# Substitutions in a nanobody directed at a DUF4326 domain

The target is a DUF4326 domain-containing protein from Actinomycetes.

Target sequence: MTLIRPRRITRQRTRGWRKPAAAVIVDRTSRWGNPFTVAAALAASEDQARALCREQYRRWITEAVPGQPDVLGSGRRTFDRRWVRAHLHELRGRVLCCPCPAGSPCHADVLGELADLCA

Starting nanobody, numbered sequentially along the chain: DVQLQESGGGSVQAGGSLTLSCTASGLISFLNVFGWYRQAPGKERELIATILSEGSTFYKDSVQGRFIITRDNTGDNTKSTVTLQMNRLKPEDTAVYYCNTANMPSGQNTWGQGTRVTVSS

Predicted complex (target, then binder):
Amino acid sequence: MTLIRPRRITRQRTRGWRKPAAAVIVDRTSRWGNPFTVAAALAASEDQARALCREQYRRWITEAVPGQPDVLGSGRRTFDRRWVRAHLHELRGRVLCCPCPAGSPCHADVLGELADLCA
Amino acid sequence: DVQLQESGGGSVQAGGSLTLSCTASGLISFLNVFGWYRQAPGKERELIATILSEGSTFYKDSVQGRFIITRDNTGDNTKSTVTLQMNRLKPEDTAVYYCNTANMPSGQNTWGQGTRVTVSS
């Protein structure tokens, strides 16, 4: 099987735009969302903030830092890293859709990397 | 609640070094990020260094290679010390320096009261 890279698209806000049927929404409206918000990042630029959020997500989802909770509240939604890890196989070969600009850091990069590593 | 206390500010000649400390008291989540900001007279407050609980760091370009942020999380989550080692100081580094901690999921953050650094030419 050939893995497709890169494997994400930017979710558009324009009237009439539709997500491709094969793509998976991974923004904060789904269980795949990133609980770490750009607004709360202590960063000097938008891209640095996105990079910080991506790295916090990576450490959280991979359990790289001991003692972090499995479930995080962010806004009015909760995010469960156990659920994400149990379902990563569903993302193999799928296009991931998020609002981050093309080329900018995004937690979708982490999800894609981890999904590609599923045996 | 979390309280932050900065220390270590003072006056130094250009080329010198200073170490700032920020002691956090109260309950600190491992999800908290710490940052050092500074505000020069007549300028906007700016973020200059960030550190995560596991030690990953980011620096503003103007201080990269001269300033070093470190974080000591020994013990439980009730105390943390964050330091900023400032080397090869320049007059343009003169500012009030502030410590901040933010909980990234909730967006809640706390500021210290500031410590003044003056660098003479």

All structures and effects on binding described here come from computation, and none from experiment.

(1) Ala102Ser is predicted to bind more tightly than the starting nanobody. This CDR3 residue keeps its contact with target Leu42 and gains a hydrogen bond to the backbone of target Ala40. The hydroxyl seems to add a polar anchor at little cost in space, and the variant becomes the working design.

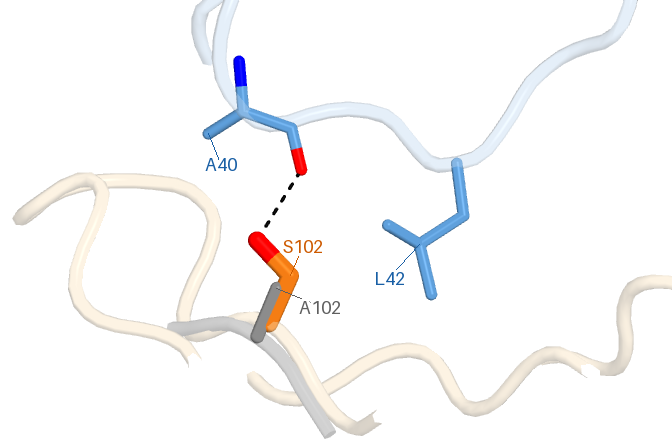
Ala102Ser beside target Ala40 and Leu42, with the old side chain gray, the new one orange and target residues blue. Dashes in these pictures mark polar contacts in a single prediction; a bond that most other predictions lack is treated as absent in the text.

(2) If the binder acquires Thr50Lys, the complex is predicted to be far less stable. Thr50, in CDR2, rests against target Leu42 and hydrogen-bonds to its backbone, whereas the lysine variant yields no reliable model. A long, charged chain presumably cannot replace this short-range fit, so threonine stays.

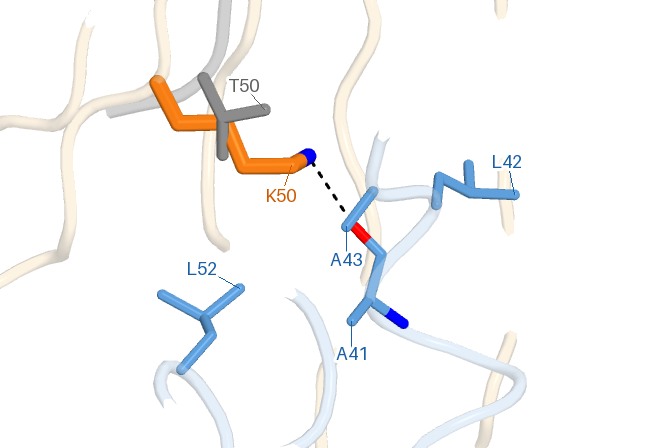
Thr50Lys with target Ala41, Leu42, Ala43 and Leu52.

(3) Gly35Arg reads as a large loss for predicted binding and is discarded. The CDR1 glycine only grazes target Leu42, and with arginine the binder finds no convincing placement. The space beside that leucine may be too small for such a side chain.

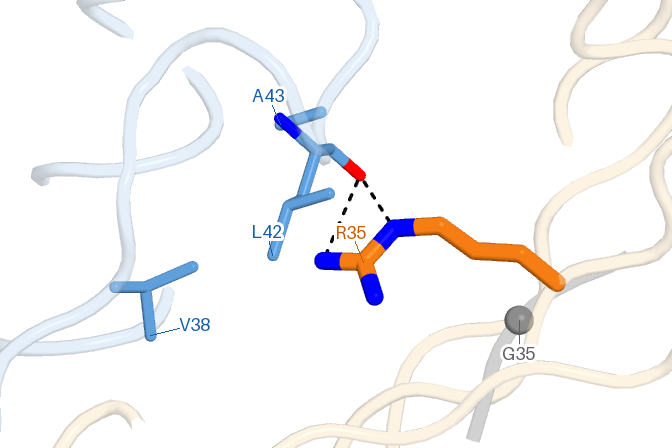
Gly35Arg with target Val38, Leu42 and Ala43.

(4) In the Gly107Trp variant, the modelled interaction is greatly weakened. Gly107, in CDR3, lies just within reach of target Ala40, and the tryptophan leaves the binding geometry uncertain. An indole probably crowds the loop against the target, and glycine is retained.

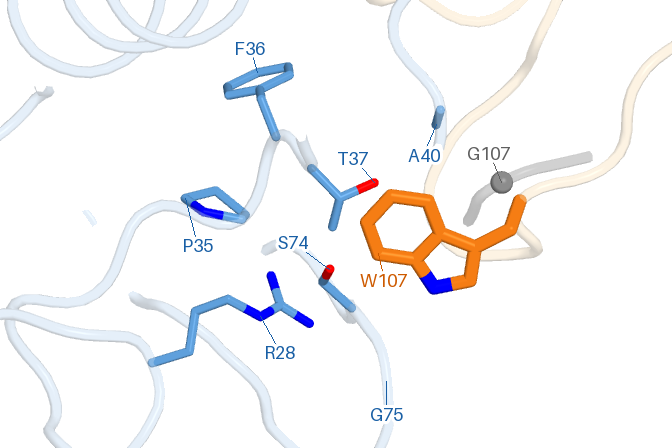
Gly107Trp laid onto the earlier design's pose, near target Phe36, Thr37 and Ala40.

(5) Bearing Val33Ile + Glu54Trp, the binder is expected to hold the target more strongly. In CDR1, Ile33 adds target Ala41 to the existing Leu42 contact. In CDR2, Trp54 gives up a salt bridge with target Arg59 but spreads across Gln56, Arg59, Trp60, Val65 and Gln68. Broader packing plausibly outweighs the lost charge pair, although the two contributions cannot be separated. Both substitutions enter the working design.

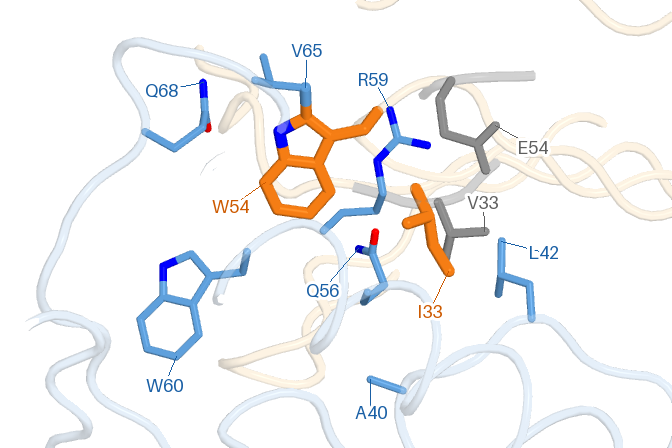
Val33Ile + Glu54Trp with target Leu42, Gln56, Arg59, Trp60, Val65 and Gln68.

(6) Phe58Trp is expected to make little difference to binding. The larger CDR2 ring reaches target Ala44 as well as Gln48, but binder Thr50 and Ser53 lose their hydrogen bonds to the target. Gains and losses may cancel, and the working design keeps phenylalanine.

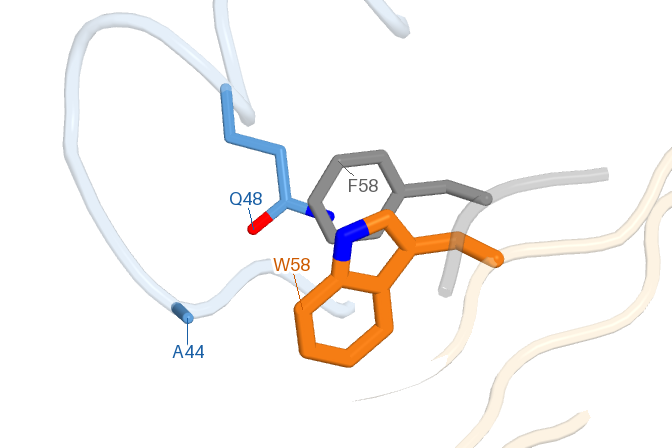
Phe58Trp with target Ala44 and Gln48.

(7) Ile33Trp + Asn100Tyr is predicted to bind far more loosely than the working design. Ile33 lies against target Ala41 and Leu42, the latter of which Asn100 in CDR3 just brushes. With both aromatics present, no dependable complex emerges. Either or both may overfill the space around Leu42, and neither is kept.

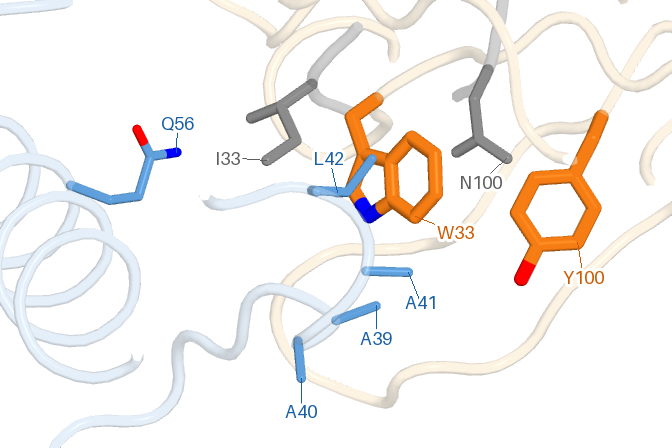
Ile33Trp + Asn100Tyr with target Ala40, Ala41 and Leu42.

(8) With Gly35Ala + Ser53Arg + Ser56Asp, the computed complex is much less stable. Ala35 contacts target Leu42, but in CDR2, Arg53 finds no lasting partner where serine hydrogen-bonded to target Gln56. Asp56 forms a salt bridge with target Arg59, yet places a negative charge beside target Glu55, formerly a hydrogen-bond partner. Repulsion and lost bonds could explain the result, though no single substitution can be blamed. All three are dropped.

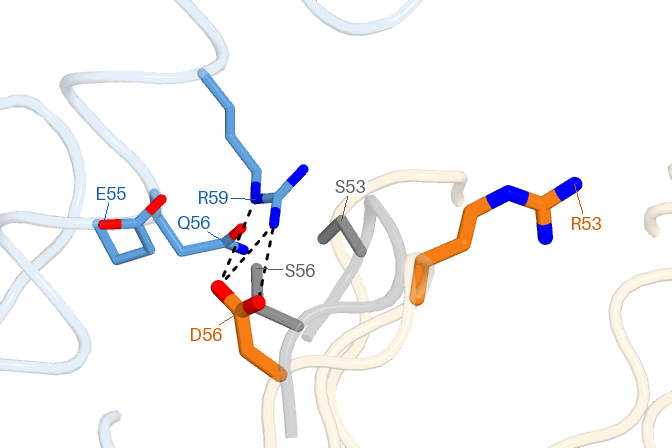
Ser53Arg and Ser56Asp with target Glu55, Gln56 and Arg59.

(9) The reversion Ser102Ala amounts to a predicted loss for binding. Alanine still touches target Leu42 but cannot form the side-chain hydrogen bond to the target's Ala40 backbone. This mirrors the first design and supports a role for the hydroxyl, which is retained.

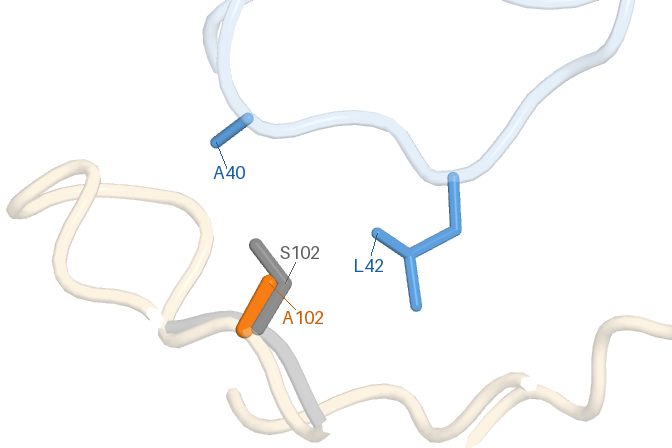
Ser102Ala with target Ala40 and Leu42.

(10) In the Met104Tyr variant, the predicted interaction is severely weakened. This CDR3 methionine nestles among target Phe36, Ala40, Ala41, Cys53 and Gln56, with its backbone hydrogen-bonded to Thr37. Tyrosine gives no trustworthy arrangement, perhaps because a rigid ring cannot follow a recess that suits a flexible chain. Methionine stays.

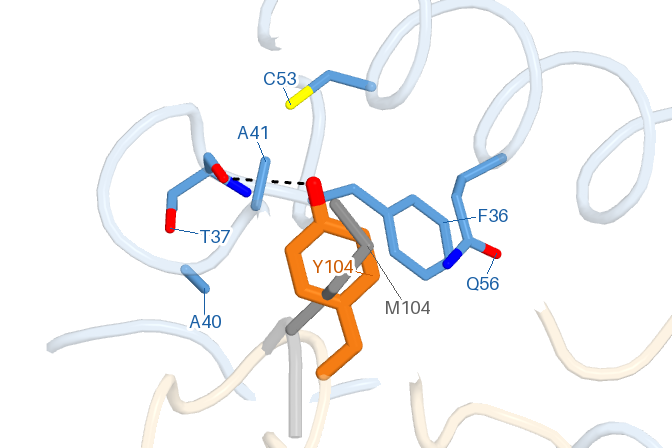
Met104Tyr with target Phe36, Thr37, Ala40, Ala41, Cys53 and Gln56.

(11) Carrying Trp54Thr + Met104Asn, the binder is expected to bind much less strongly. Of the tryptophan's partners, Thr54 keeps only target Arg59. Asn104 hydrogen-bonds to the target's Thr37 backbone and touches Phe36 and Ala40, but no longer reaches Ala41, Cys53 or Gln56. Reduced packing at either site may be responsible, and the pair is set aside.

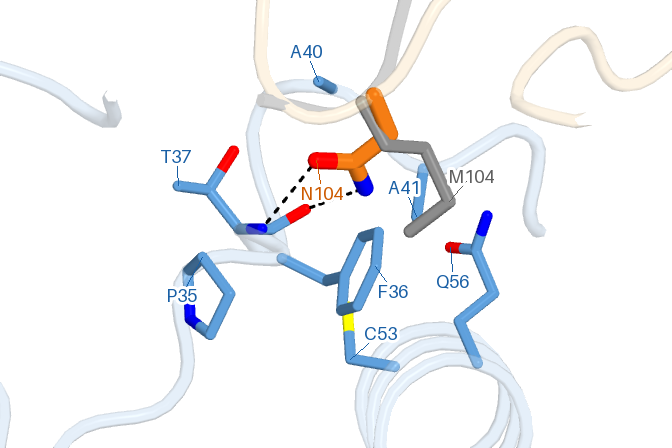
Met104Asn with target Phe36, Thr37, Ala40, Ala41, Cys53 and Gln56.

(12) Gly35Asn is likely a major setback for modelled binding. The glycine's marginal contact with target Leu42 again gives way to an unresolved binding mode. Of the replacements tried here, only alanine preserves a defined complex, and then within a poorly performing combination. Room appears scarce, so glycine remains.

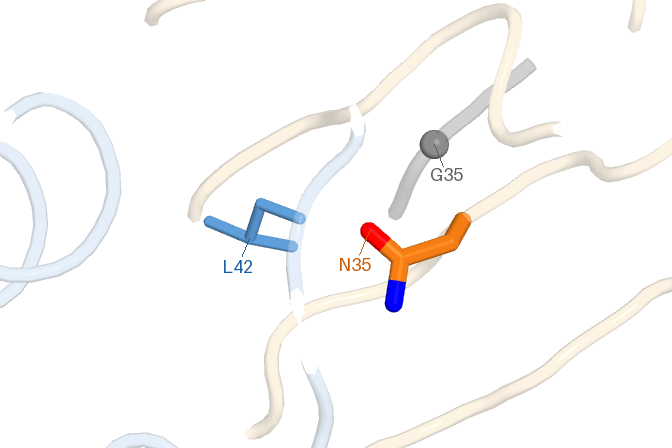
Gly35Asn with target Leu42.

(13) Pro105Val is predicted to bind more tightly than the working design, and replaces it. This CDR3 position stays against target Phe36 but loses its backbone hydrogen bond to target Ser74. Meanwhile Phe30, in the binder's CDR1, gains contacts with target Trp60 and Pro69. The local contacts do not explain the gain; removing proline's constraint may let the binder settle differently.

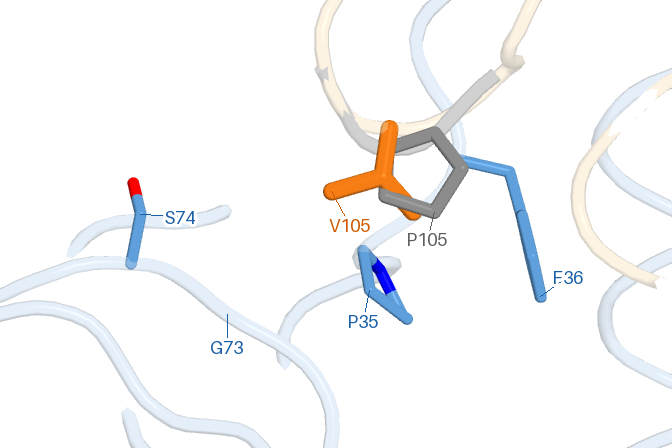
Pro105Val with target Pro35, Phe36, Gly73 and Ser74.

(14) Once the binder acquires Trp54Lys + Ser56Thr + Phe58Ile, the complex is predicted to be more stable. Lys54 surrenders the tryptophan's broad packing and instead hydrogen-bonds through its backbone to target Arg59. Thr56 moves its hydrogen bond from target Glu55 to Arg59, and Ile58 touches target Gln48 as well as Leu52. Binder Ile33 and Thr50 also pick up contacts with target Leu52 and Leu42, respectively. Tryptophan thus appears dispensable in this setting, and all three substitutions are carried forward without individual credit.

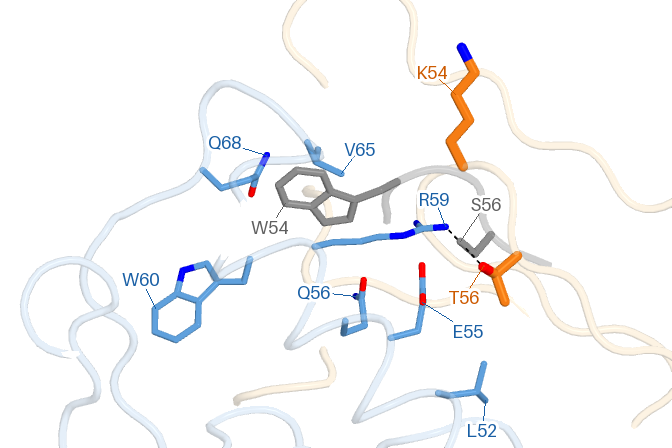
Trp54Lys and Ser56Thr with target Glu55, Gln56, Arg59 and Trp60.

(15) Ser29Gly + Gly55Ser + Thr56Asn emerges as a gain for predicted binding. Position 29, in CDR1, has no persistent target contact before or after, and position 55 loses a faint one with target Arg59. Asn56 rests against target Glu55 instead of hydrogen-bonding to Arg59, which binder Phe30 now touches. These contacts offer no clear explanation, but the set joins the working design.

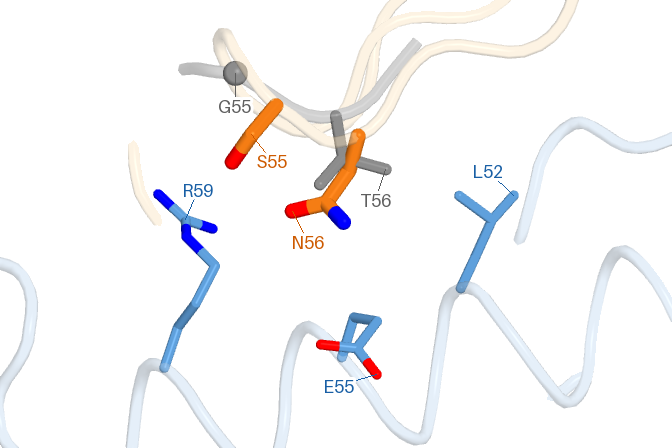
Gly55Ser and Thr56Asn with target Leu52, Glu55 and Arg59.

(16) In the Leu52Asn variant, the computed interaction is much weaker. The binder's CDR2 leucine lies along a target helix, against Leu52, Glu55 and Gln56, whereas asparagine scarcely reaches target Leu52. A polar amide seems a poor substitute for this nonpolar packing, despite new contacts elsewhere, and leucine is kept.

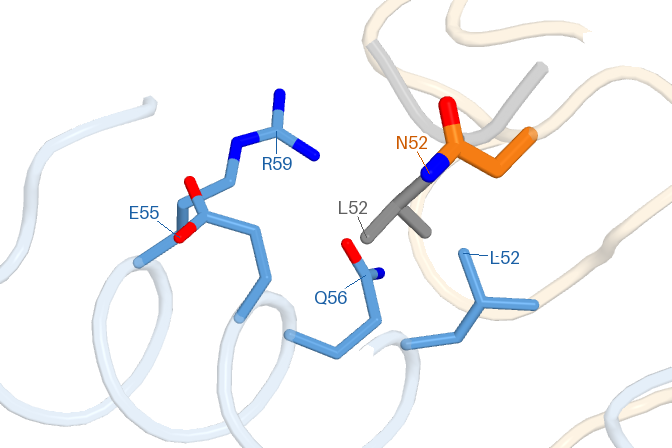
Binder Leu52Asn with target Leu52, Glu55, Gln56 and Arg59.

The best overall is design 15, confidently modelled and predicted to bind far better than the start. It carries Ser29Gly + Val33Ile + Glu54Lys + Gly55Ser + Ser56Asn + Phe58Ile + Ala102Ser + Pro105Val.

Final sequence: DVQLQESGGGSVQAGGSLTLSCTASGLIGFLNIFGWYRQAPGKERELIATILSKSNTIYKDSVQGRFIITRDNTGDNTKSTVTLQMNRLKPEDTAVYYCNTSNMVSGQNTWGQGTRVTVSS

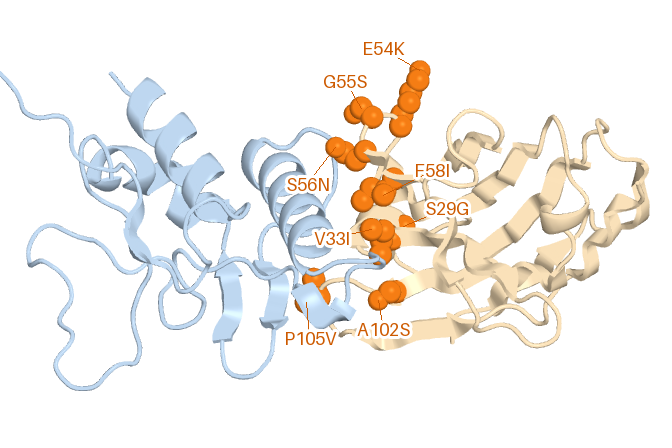
The final complex, with the target pale blue, the binder pale orange and side chains that differ from the start as orange spheres.

Against this target, the predictions favor compact side chains around the loop bearing Ala40 and Leu42. Binder Thr50 and Ser102 hydrogen-bond to its backbone, Ile33 supplies nonpolar packing, and glycine is preferred at binder positions 35 and 107. They also favor a flexible methionine at binder position 104, against target Phe36, Cys53 and Gln56, with Val105 alongside.

Along the target's helix, the preferred binder has leucine at position 52, a hydrophobic residue at 58 and a small neutral polar one at 56. Its Phe30 covers target Gln56, Arg59, Trp60, Val65 and Gln68, the patch once occupied by Trp54. The models discourage bulky or charged additions near target Leu42, tyrosine at binder position 104, asparagine at binder position 52 and, more tentatively, an acidic side chain beside target Glu55.